Side-chain swaps in a minibinder against a polymer-forming cytoskeletal protein

The target is a polymer-forming cytoskeletal protein from a Gemmatimonadales bacterium.

Target sequence: MKRMLATLGLALAAACDGGQEPTVNGNVLARERSRLFVSDTRVAGDISGVEARVIQVRGGSLEGSIQIADGSSAGELGAAVFGGTVLTQGNIQVIKMNTGGIRIADVRLRKGNIKVEENAVGSSLEVVRNQVAQNIQVNKNRGRAQKAVRNNRVFQIVQCKENTAPFTGGPNAAAEAEGQCF

Starting binder: MKALIRIKFSDGKIQSYIADDETKIYTFEDDSGKKATITIEYDKEKKRHDIKLDVESDEEATFFIERPKE

The predicted pose of the binder on its target:
Amino acid sequence: MKRMLATLGLALAAACDGGQEPTVNGNVLARERSRLFVSDTRVAGDISGVEARVIQVRGGSLEGSIQIADGSSAGELGAAVFGGTVLTQGNIQVIKMNTGGIRIADVRLRKGNIKVEENAVGSSLEVVRNQVAQNIQVNKNRGRAQKAVRNNRVFQIVQCKENTAPFTGGPNAAAEAEGQCF
Amino acid sequence: MKALIRIKFSDGKIQSYIADDETKIYTFEDDSGKKATITIEYDKEKKRHDIKLDVESDEEATFFIERPKE
């Protein structure tokens, strides 16, 4: 008997007002070997992937954090948050990925930080055009991919240290810029 | 409150399920033994649905979460 391996379309609607109710009324946890695509979804909690191969979040909003770590997805866009995603409370962290690409673009963090650290990236690393209430930290990223941290508006510090070349660290609007992003 | 769960088979077919205010566990296995589990866990105290996506076989699985149909 044939079983599905998973496409999840999730609707969590409170019937009481028809307003901006969360589509996911809690957390999403993707485990190893998962590919997760979240589109135009309101998430009341975190999206987390440890050893997930791919996590991509396009548009929508989160009340929690996006936490992506320890995945292996060479040649693929293994971590992406883009398309106007708003994090009202949380952070974005992408740590220790071995992947083709990382893209955090056109995202707004109203209270949190972006951290992209200790990744091996084969094709591209982009942290671009984001609005971030606290810090952007892009550190210790390896690989020959073009890496760019530019056109961000950062209330506090944009810090870029120990990233392998090639690396483009500006322009950014920040209270302070450190390292390769000054 | 409803959750629409869409499951994509390796052959491209899509199956949809609606979850309610109860904890639901969906286990999927194909004829070759590839398995995935979707857990929609309702926490009565927090009034939340937590979603856990597990791939239990050696192969990968793809999951989509998207806004309900308009």
């Amino acid at each position: 008997m044939k079983r599905m391996l998973a496409t999840l379309g999730l609707a969590l609607a409170a019937a009481c007002d028809g307003g901006q109710e969360p589509t996911v009324n809690g957390n999403v946890l993707a485990r190893e070997r998962s590919r997760l695509f979240v589109s135009d979804t309101r998430v009341a909690g975190d999206i987390s992937g440890v050893e997930a191969r791919v996590i991509q979040v396009r548009g929508g909003s989160l009340e929690g954090s996006i936490q992506i770590a320890d995945g292996s997805s060479a040649g693929e866009l293994g971590a992406a948050v883009f398309g106007g995603t708003v994090l009202t409370q949380g952070n974005i962290q992408v740590i220790k990925m071995n992947t083709g690409g990382i893209r955090i673009a056109d995202v707004r963090l109203r209270k949190g930080n972006i951290k992209v650290e200790e990744n091996a990236v084969g094709s591209s690393l982009e942290v671009v055009r984001n609005q971030v209430a606290q810090n952007i930290q892009v550190n210790k990223n390896r690989g020959r991919a073009q890496k760019a941290v530019r056109n961000n508006r950062v209330f506090q510090i944009v810090q870029c240290k120990e990233n392998t070349a090639p690396f483009t660290g500006g322009p950014n609007a920040a209270a302070e810029a450190e390292g390769q992003c000054f | 409150m409803k959750a629409l769960i869409r499951i994509k088979f390796s052959d491209g077919k899509i199956q949809s399920y609606i979850a309610d205010d109860e904890t639901k566990i969906y286990t999927f296995e194909d004829d070759s033994g590839k398995k995935a589990t979707i857990t929609i866990e309702y926490d009565k105290e927090k009034k939340r649905h937590d979603i856990k996506l597990d791939v239990e076989s050696d192969e990968e699985a793809t999951f989509f979460i998207e806004r309900p149909k308009e």

All structures and outcomes here are computed predictions, untested by experiment.

Does the binder lose predicted affinity with phenylalanine in place of Leu4, serine in place of Asp31, and tryptophan in place of both Ile51 and Phe63?

Result: Yes, and the starting design remains the incumbent. The pose shifts, and binder position 51, in strand 5, loses its backbone hydrogen bonds to target Asn27 and Leu29. Position 63, in strand 6, keeps its backbone pairing but packs against target Leu36 instead of Ser34. Tryptophan may be too bulky here, though no swap is tested alone.

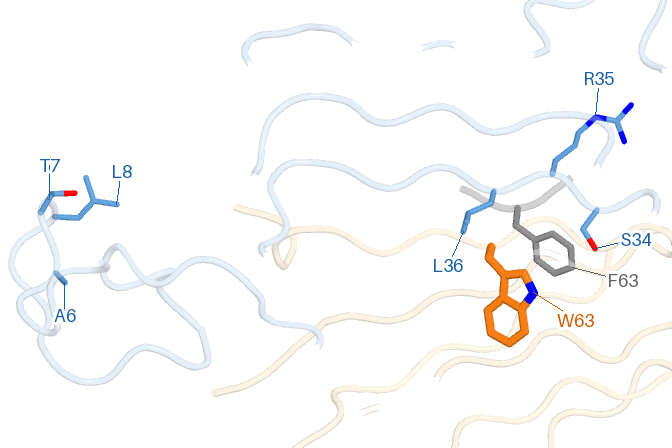
Tryptophan in place of Phe63 near target Ser34, Arg35 and Leu36, with the old side chain gray, the new orange and target residues blue. Each close-up shows one of several predicted models, with close polar atoms joined by dashes; only those that persist from model to model count as bonds in the text.

Is a mutant with methionine in place of Thr62, asparagine in place of Phe64, and leucine in place of both Glu66 and Arg67 predicted to bind worse than the incumbent?

Result: Yes, far worse, with no reliable pose. In the incumbent's strand 6, Thr62 and Phe64 both rest against target Phe37. Polar asparagine probably covers that ring poorly.

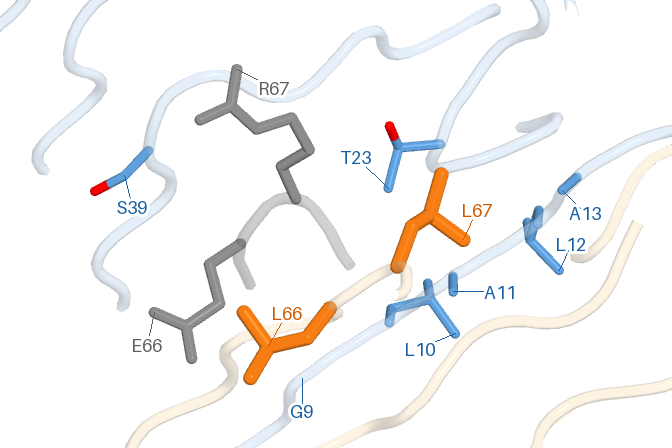
Leucine in place of Glu66 and Arg67 near target Thr23 and Ser39, overlaid on the incumbent's pose.

Are alanine in place of Ser10, threonine in place of Asp30, aspartate in place of Lys47 and phenylalanine in place of Arg67 together favourable or unfavourable for predicted binding?

Result: Strongly unfavourable; the binder cannot be placed confidently. Lys47 had a backbone hydrogen bond to target Asn25, and the others had little or no contact, so the contacts do not explain a loss this large.

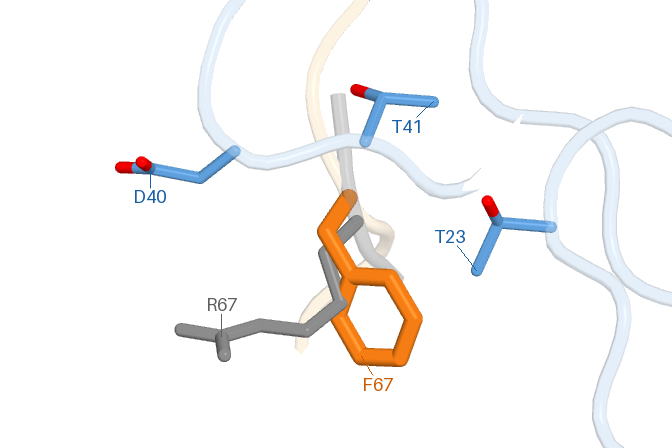
Phenylalanine in place of Arg67 near target Thr23, Asp40 and Thr41.

What is the expected binding outcome of leucine in place of both Asp31 and Thr62, serine in place of Ala61 and tyrosine in place of Phe63?

Result: Likely much impaired, with the pose uncertain. In the incumbent, Ala61 and Phe63 pair by backbone with target Arg33, Arg35 and Phe37. Leucine favours strands less than threonine, and tyrosine adds a hydroxyl to accommodate; either might disturb that pairing.

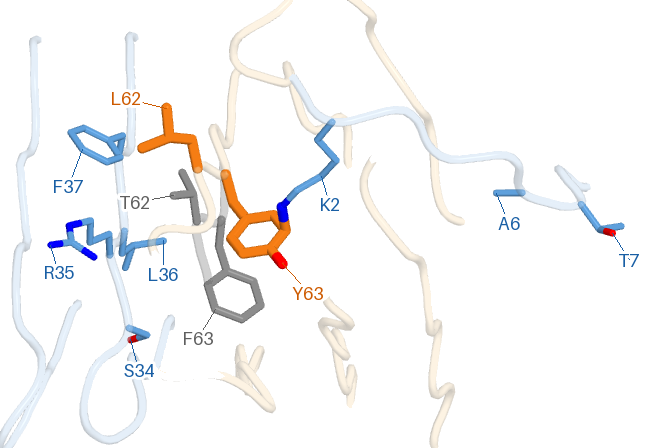
Tyrosine in place of Phe63 and leucine in place of Thr62 near target Ser34 through Phe37.

Does predicted affinity fall with aspartate in place of Phe28, tyrosine in place of Asp54, glutamate in place of Asp58 and alanine in place of Phe63?

Result: Yes, steeply, and no dependable pose emerges. Tyrosine cannot make Asp54's salt bridge to target Arg31, and alanine lacks the ring that met target Ser34. A charge at position 28, away from the interface, may also upset the binder's fold.

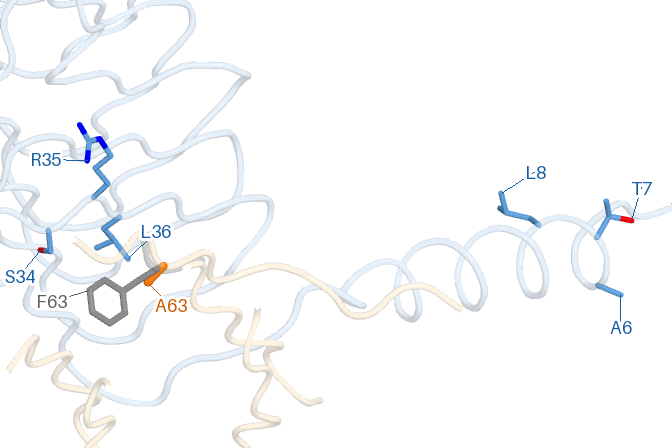
Alanine in place of Phe63 near target Ser34, Arg35 and Leu36.

Is modelled binding worse with glutamate in place of Asp31, tryptophan in place of Ala36, methionine in place of Leu53 and leucine in place of Phe64?

Result: Yes, much worse, without a settled pose. The incumbent's Leu53, in strand 5, pairs with the target backbone and nestles against target Ala30 and Leu36. Flexible methionine may fit less snugly, or tryptophan may crowd the binder's interior.

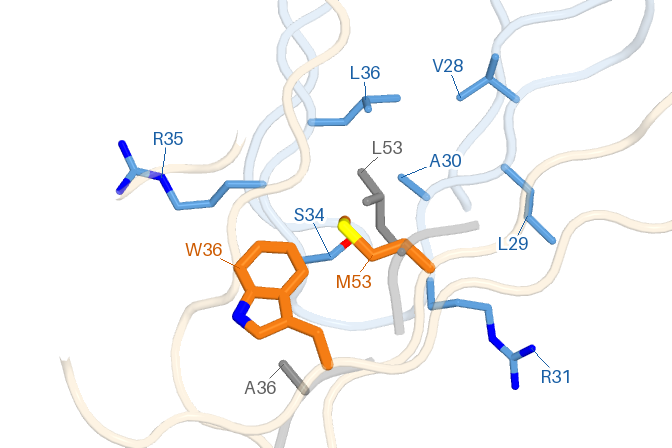
Methionine in place of Leu53 and tryptophan in place of Ala36, with target Ala30 and Leu36.

Do predictions favour or disfavour aspartate in place of Phe9, glutamine in place of Leu53 and leucine in place of Phe64?

Result: They strongly disfavour them and give no trustworthy pose. Glutamine brings a polar amide to Leu53's greasy contact, and position 64 again loses the ring that lay against target Phe37. Aspartate in strand 1 could also destabilise the fold.

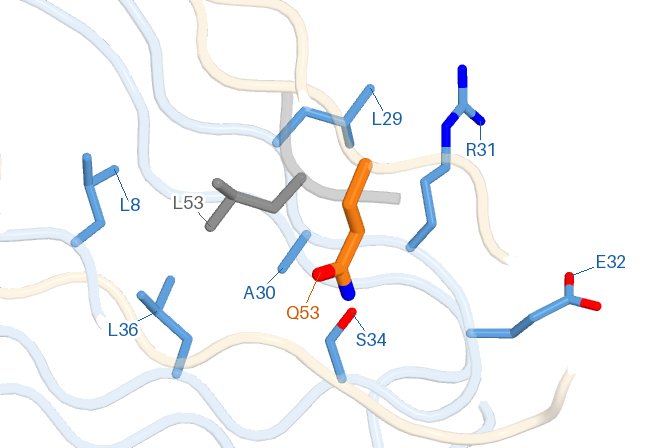
Glutamine in place of Leu53 near target Ala30 and Leu36, overlaid on the incumbent's pose.

What binding outcome is expected from tyrosine in place of Phe28, leucine in place of Phe63 and glycine in place of Pro68?

Result: Likely far poorer than the incumbent's, with placement unresolved. Only Phe63 had substantial target contact, making its lost ring a suspect, though the other swaps could act through the fold.

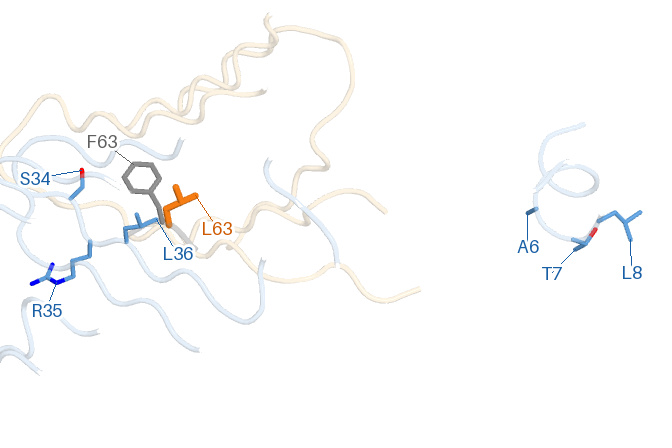
Leucine in place of Phe63 near target Ser34, Arg35 and Leu36.

Does the binder lose predicted affinity with asparagine in place of Asp21, glutamate in place of Lys52 and glycine in place of Ser57?

Result: No, it gains greatly, and this mutant becomes the incumbent. Lys52, in strand 5, only packed against target Leu29; Glu52 keeps that contact and forms a salt bridge with target Arg31, taking over from Asp54 as the pose shifts. Loop residue Asn21 gains a hydrogen bond to target Asn25, while Gly57 retains the backbone bond to target Arg33. Matching the arginine's charge plausibly helps, but the swaps share the credit.

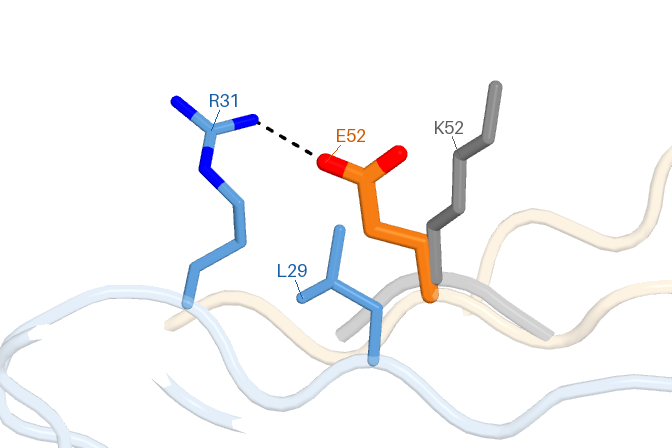
Glutamate in place of Lys52 near target Leu29 and Arg31.

Is a mutant with leucine in place of both His49 and Phe63, valine in place of Asp50 and alanine in place of Ile51 predicted to bind worse than the incumbent?

Result: Yes, far worse, and its pose is unreliable. Valine lacks the carboxylate with which Asp50 hydrogen-bonded to target Asn27. Alanine is probably too short to match Ile51's packing against target Val24 and Val28.

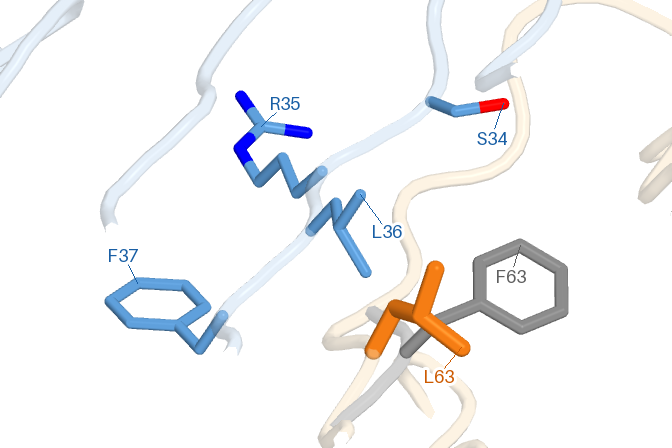
Leucine in place of Phe63 near target Ser34 through Phe37, overlaid on the incumbent's pose.

Are alanine in place of Asp50, methionine in place of Glu52, tyrosine in place of Glu60 and leucine in place of Phe63 favourable or unfavourable for modelled binding?

Result: Very unfavourable; no convincing complex forms. The swaps remove the acids that engaged target Asn27, Arg31 and Arg35, a likely cost, although Leu63 is again a suspect.

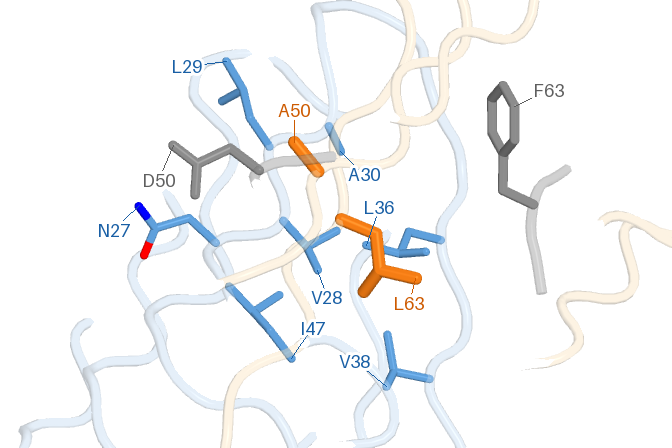
Leucine in place of Phe63 and alanine in place of Asp50, with target Asn27 and Leu36, overlaid on the incumbent's pose.

What is the expected binding outcome of serine in place of Asp30, proline in place of Lys44 and aspartate in place of Thr62?

Result: Likely comparable, so the incumbent stays. Asp62 trades threonine's packing on target Arg35 for a salt bridge and still touches target Phe37, perhaps an even exchange. The other positions make no lasting contact before or after.

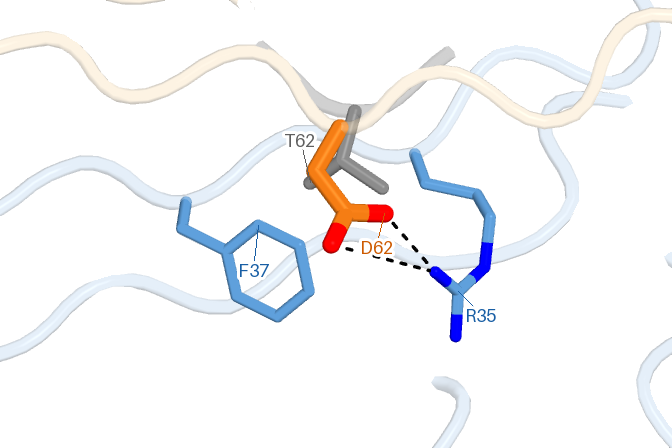
Aspartate in place of Thr62 near target Arg35 and Phe37.

Does predicted affinity drop with lysine in place of Arg48, aspartate in place of Thr62 and valine in place of Glu66?

Result: Yes, sharply. Lys48 still bonds to target Ala44's backbone but loses arginine's packing on target Asn25, and Asn21 and His49 lose their hydrogen bonds to that same residue. Asp62 was tolerated before, so suspicion falls on the other two swaps.

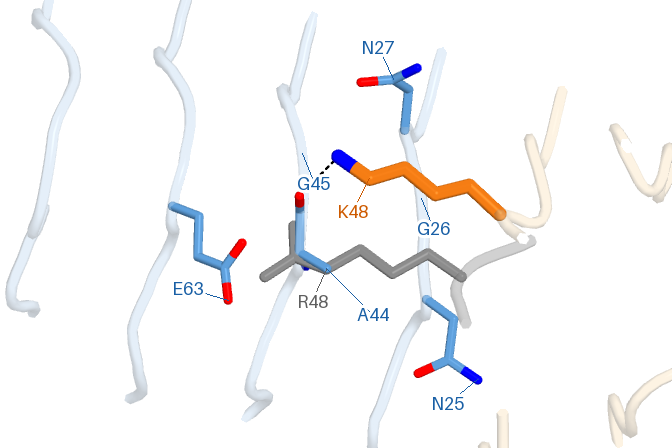
Lysine in place of Arg48 near target Asn25, Gly26 and Ala44.

Is modelled binding worse with alanine in place of Ile38, serine in place of His49, glutamate in place of Asp50 and lysine in place of Arg67?

Result: No, it is better, and this mutant becomes the incumbent. Ser49 keeps histidine's backbone bond to target Asn25, and adds a further hydrogen bond there and backbone pairing with target Asn27. Glu50 still bonds to Asn27, though no longer to its backbone, and binder Glu59 gains a salt bridge to target Arg53. Ala38 and Lys67 make little or no contact. Small, polar serine may let the strands pair more closely, but its effect is not isolated.

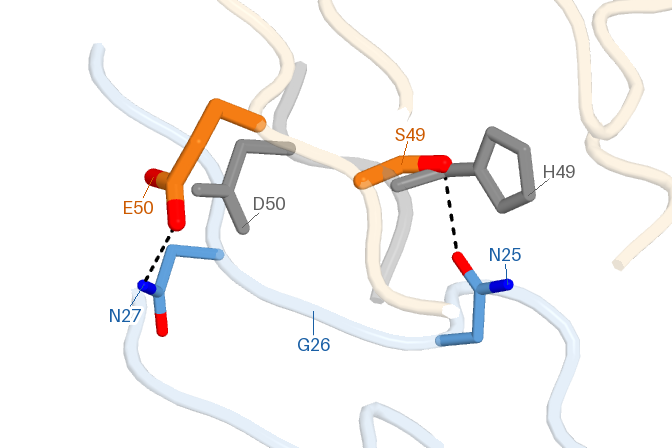
Serine in place of His49 and glutamate in place of Asp50 near target Asn25, Gly26 and Asn27.

Do predictions favour or disfavour isoleucine in place of Ala3, lysine in place of Glu60 and asparagine in place of Ala61?

Result: They heavily disfavour them, leaving the pose in doubt. Ala3 sat against target Thr23, where isoleucine may crowd. Loop residues Glu60 and Ala61 only grazed target Arg35, but lysine could be repelled by it.

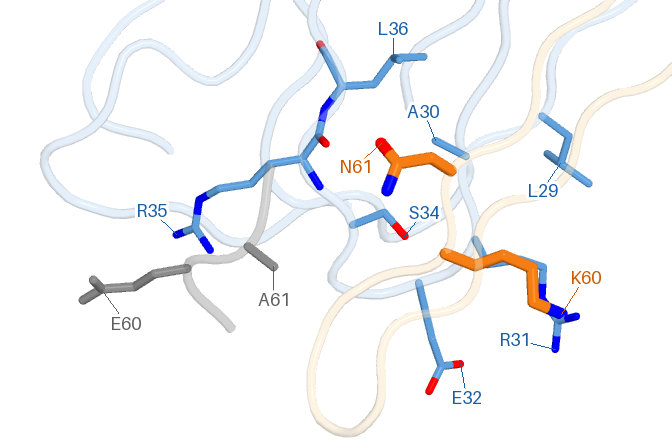
Asparagine in place of Ala61 and lysine in place of Glu60 near target Ser34 and Arg35, overlaid on the incumbent's pose.

The best design overall, predicted to bind far better than the start, carries Asn21, Ala38, Ser49, Glu50, Glu52, Gly57 and Lys67: MKALIRIKFSDGKIQSYIADNETKIYTFEDDSGKKATATIEYDKEKKRSEIELDVEGDEEATFFIEKPKE

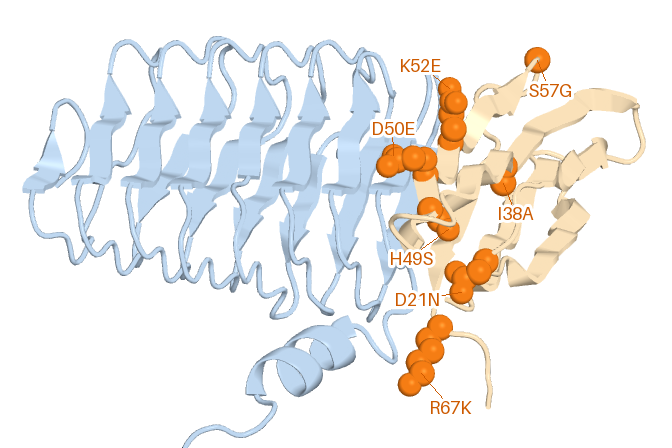
The final complex, with the target pale blue, the binder pale orange and changed side chains as orange spheres.

The predictions favour a binder whose strands 5 and 6 pair by backbone with target Asn25 to Arg31 and Arg35 to Ser39. They favour hydrophobic Ile51, Leu53, Phe63 and Ile65 against target Val24, Val28 and Leu36, with Phe64 on target Phe37. Polar Asn21, Ser49 and Glu50 suit target Asn25 and Asn27, acids at binder positions 52 and 59 suit the target's arginines, and position 62 accepts threonine or aspartate.

They disfavour mutants that replace Ile51, Leu53, Phe63, Phe64 or Arg48, strip the interface acids, or put charges in place of the binder's Phe9 or Phe28. Because every mutant combines swaps, these single-position preferences remain inferences.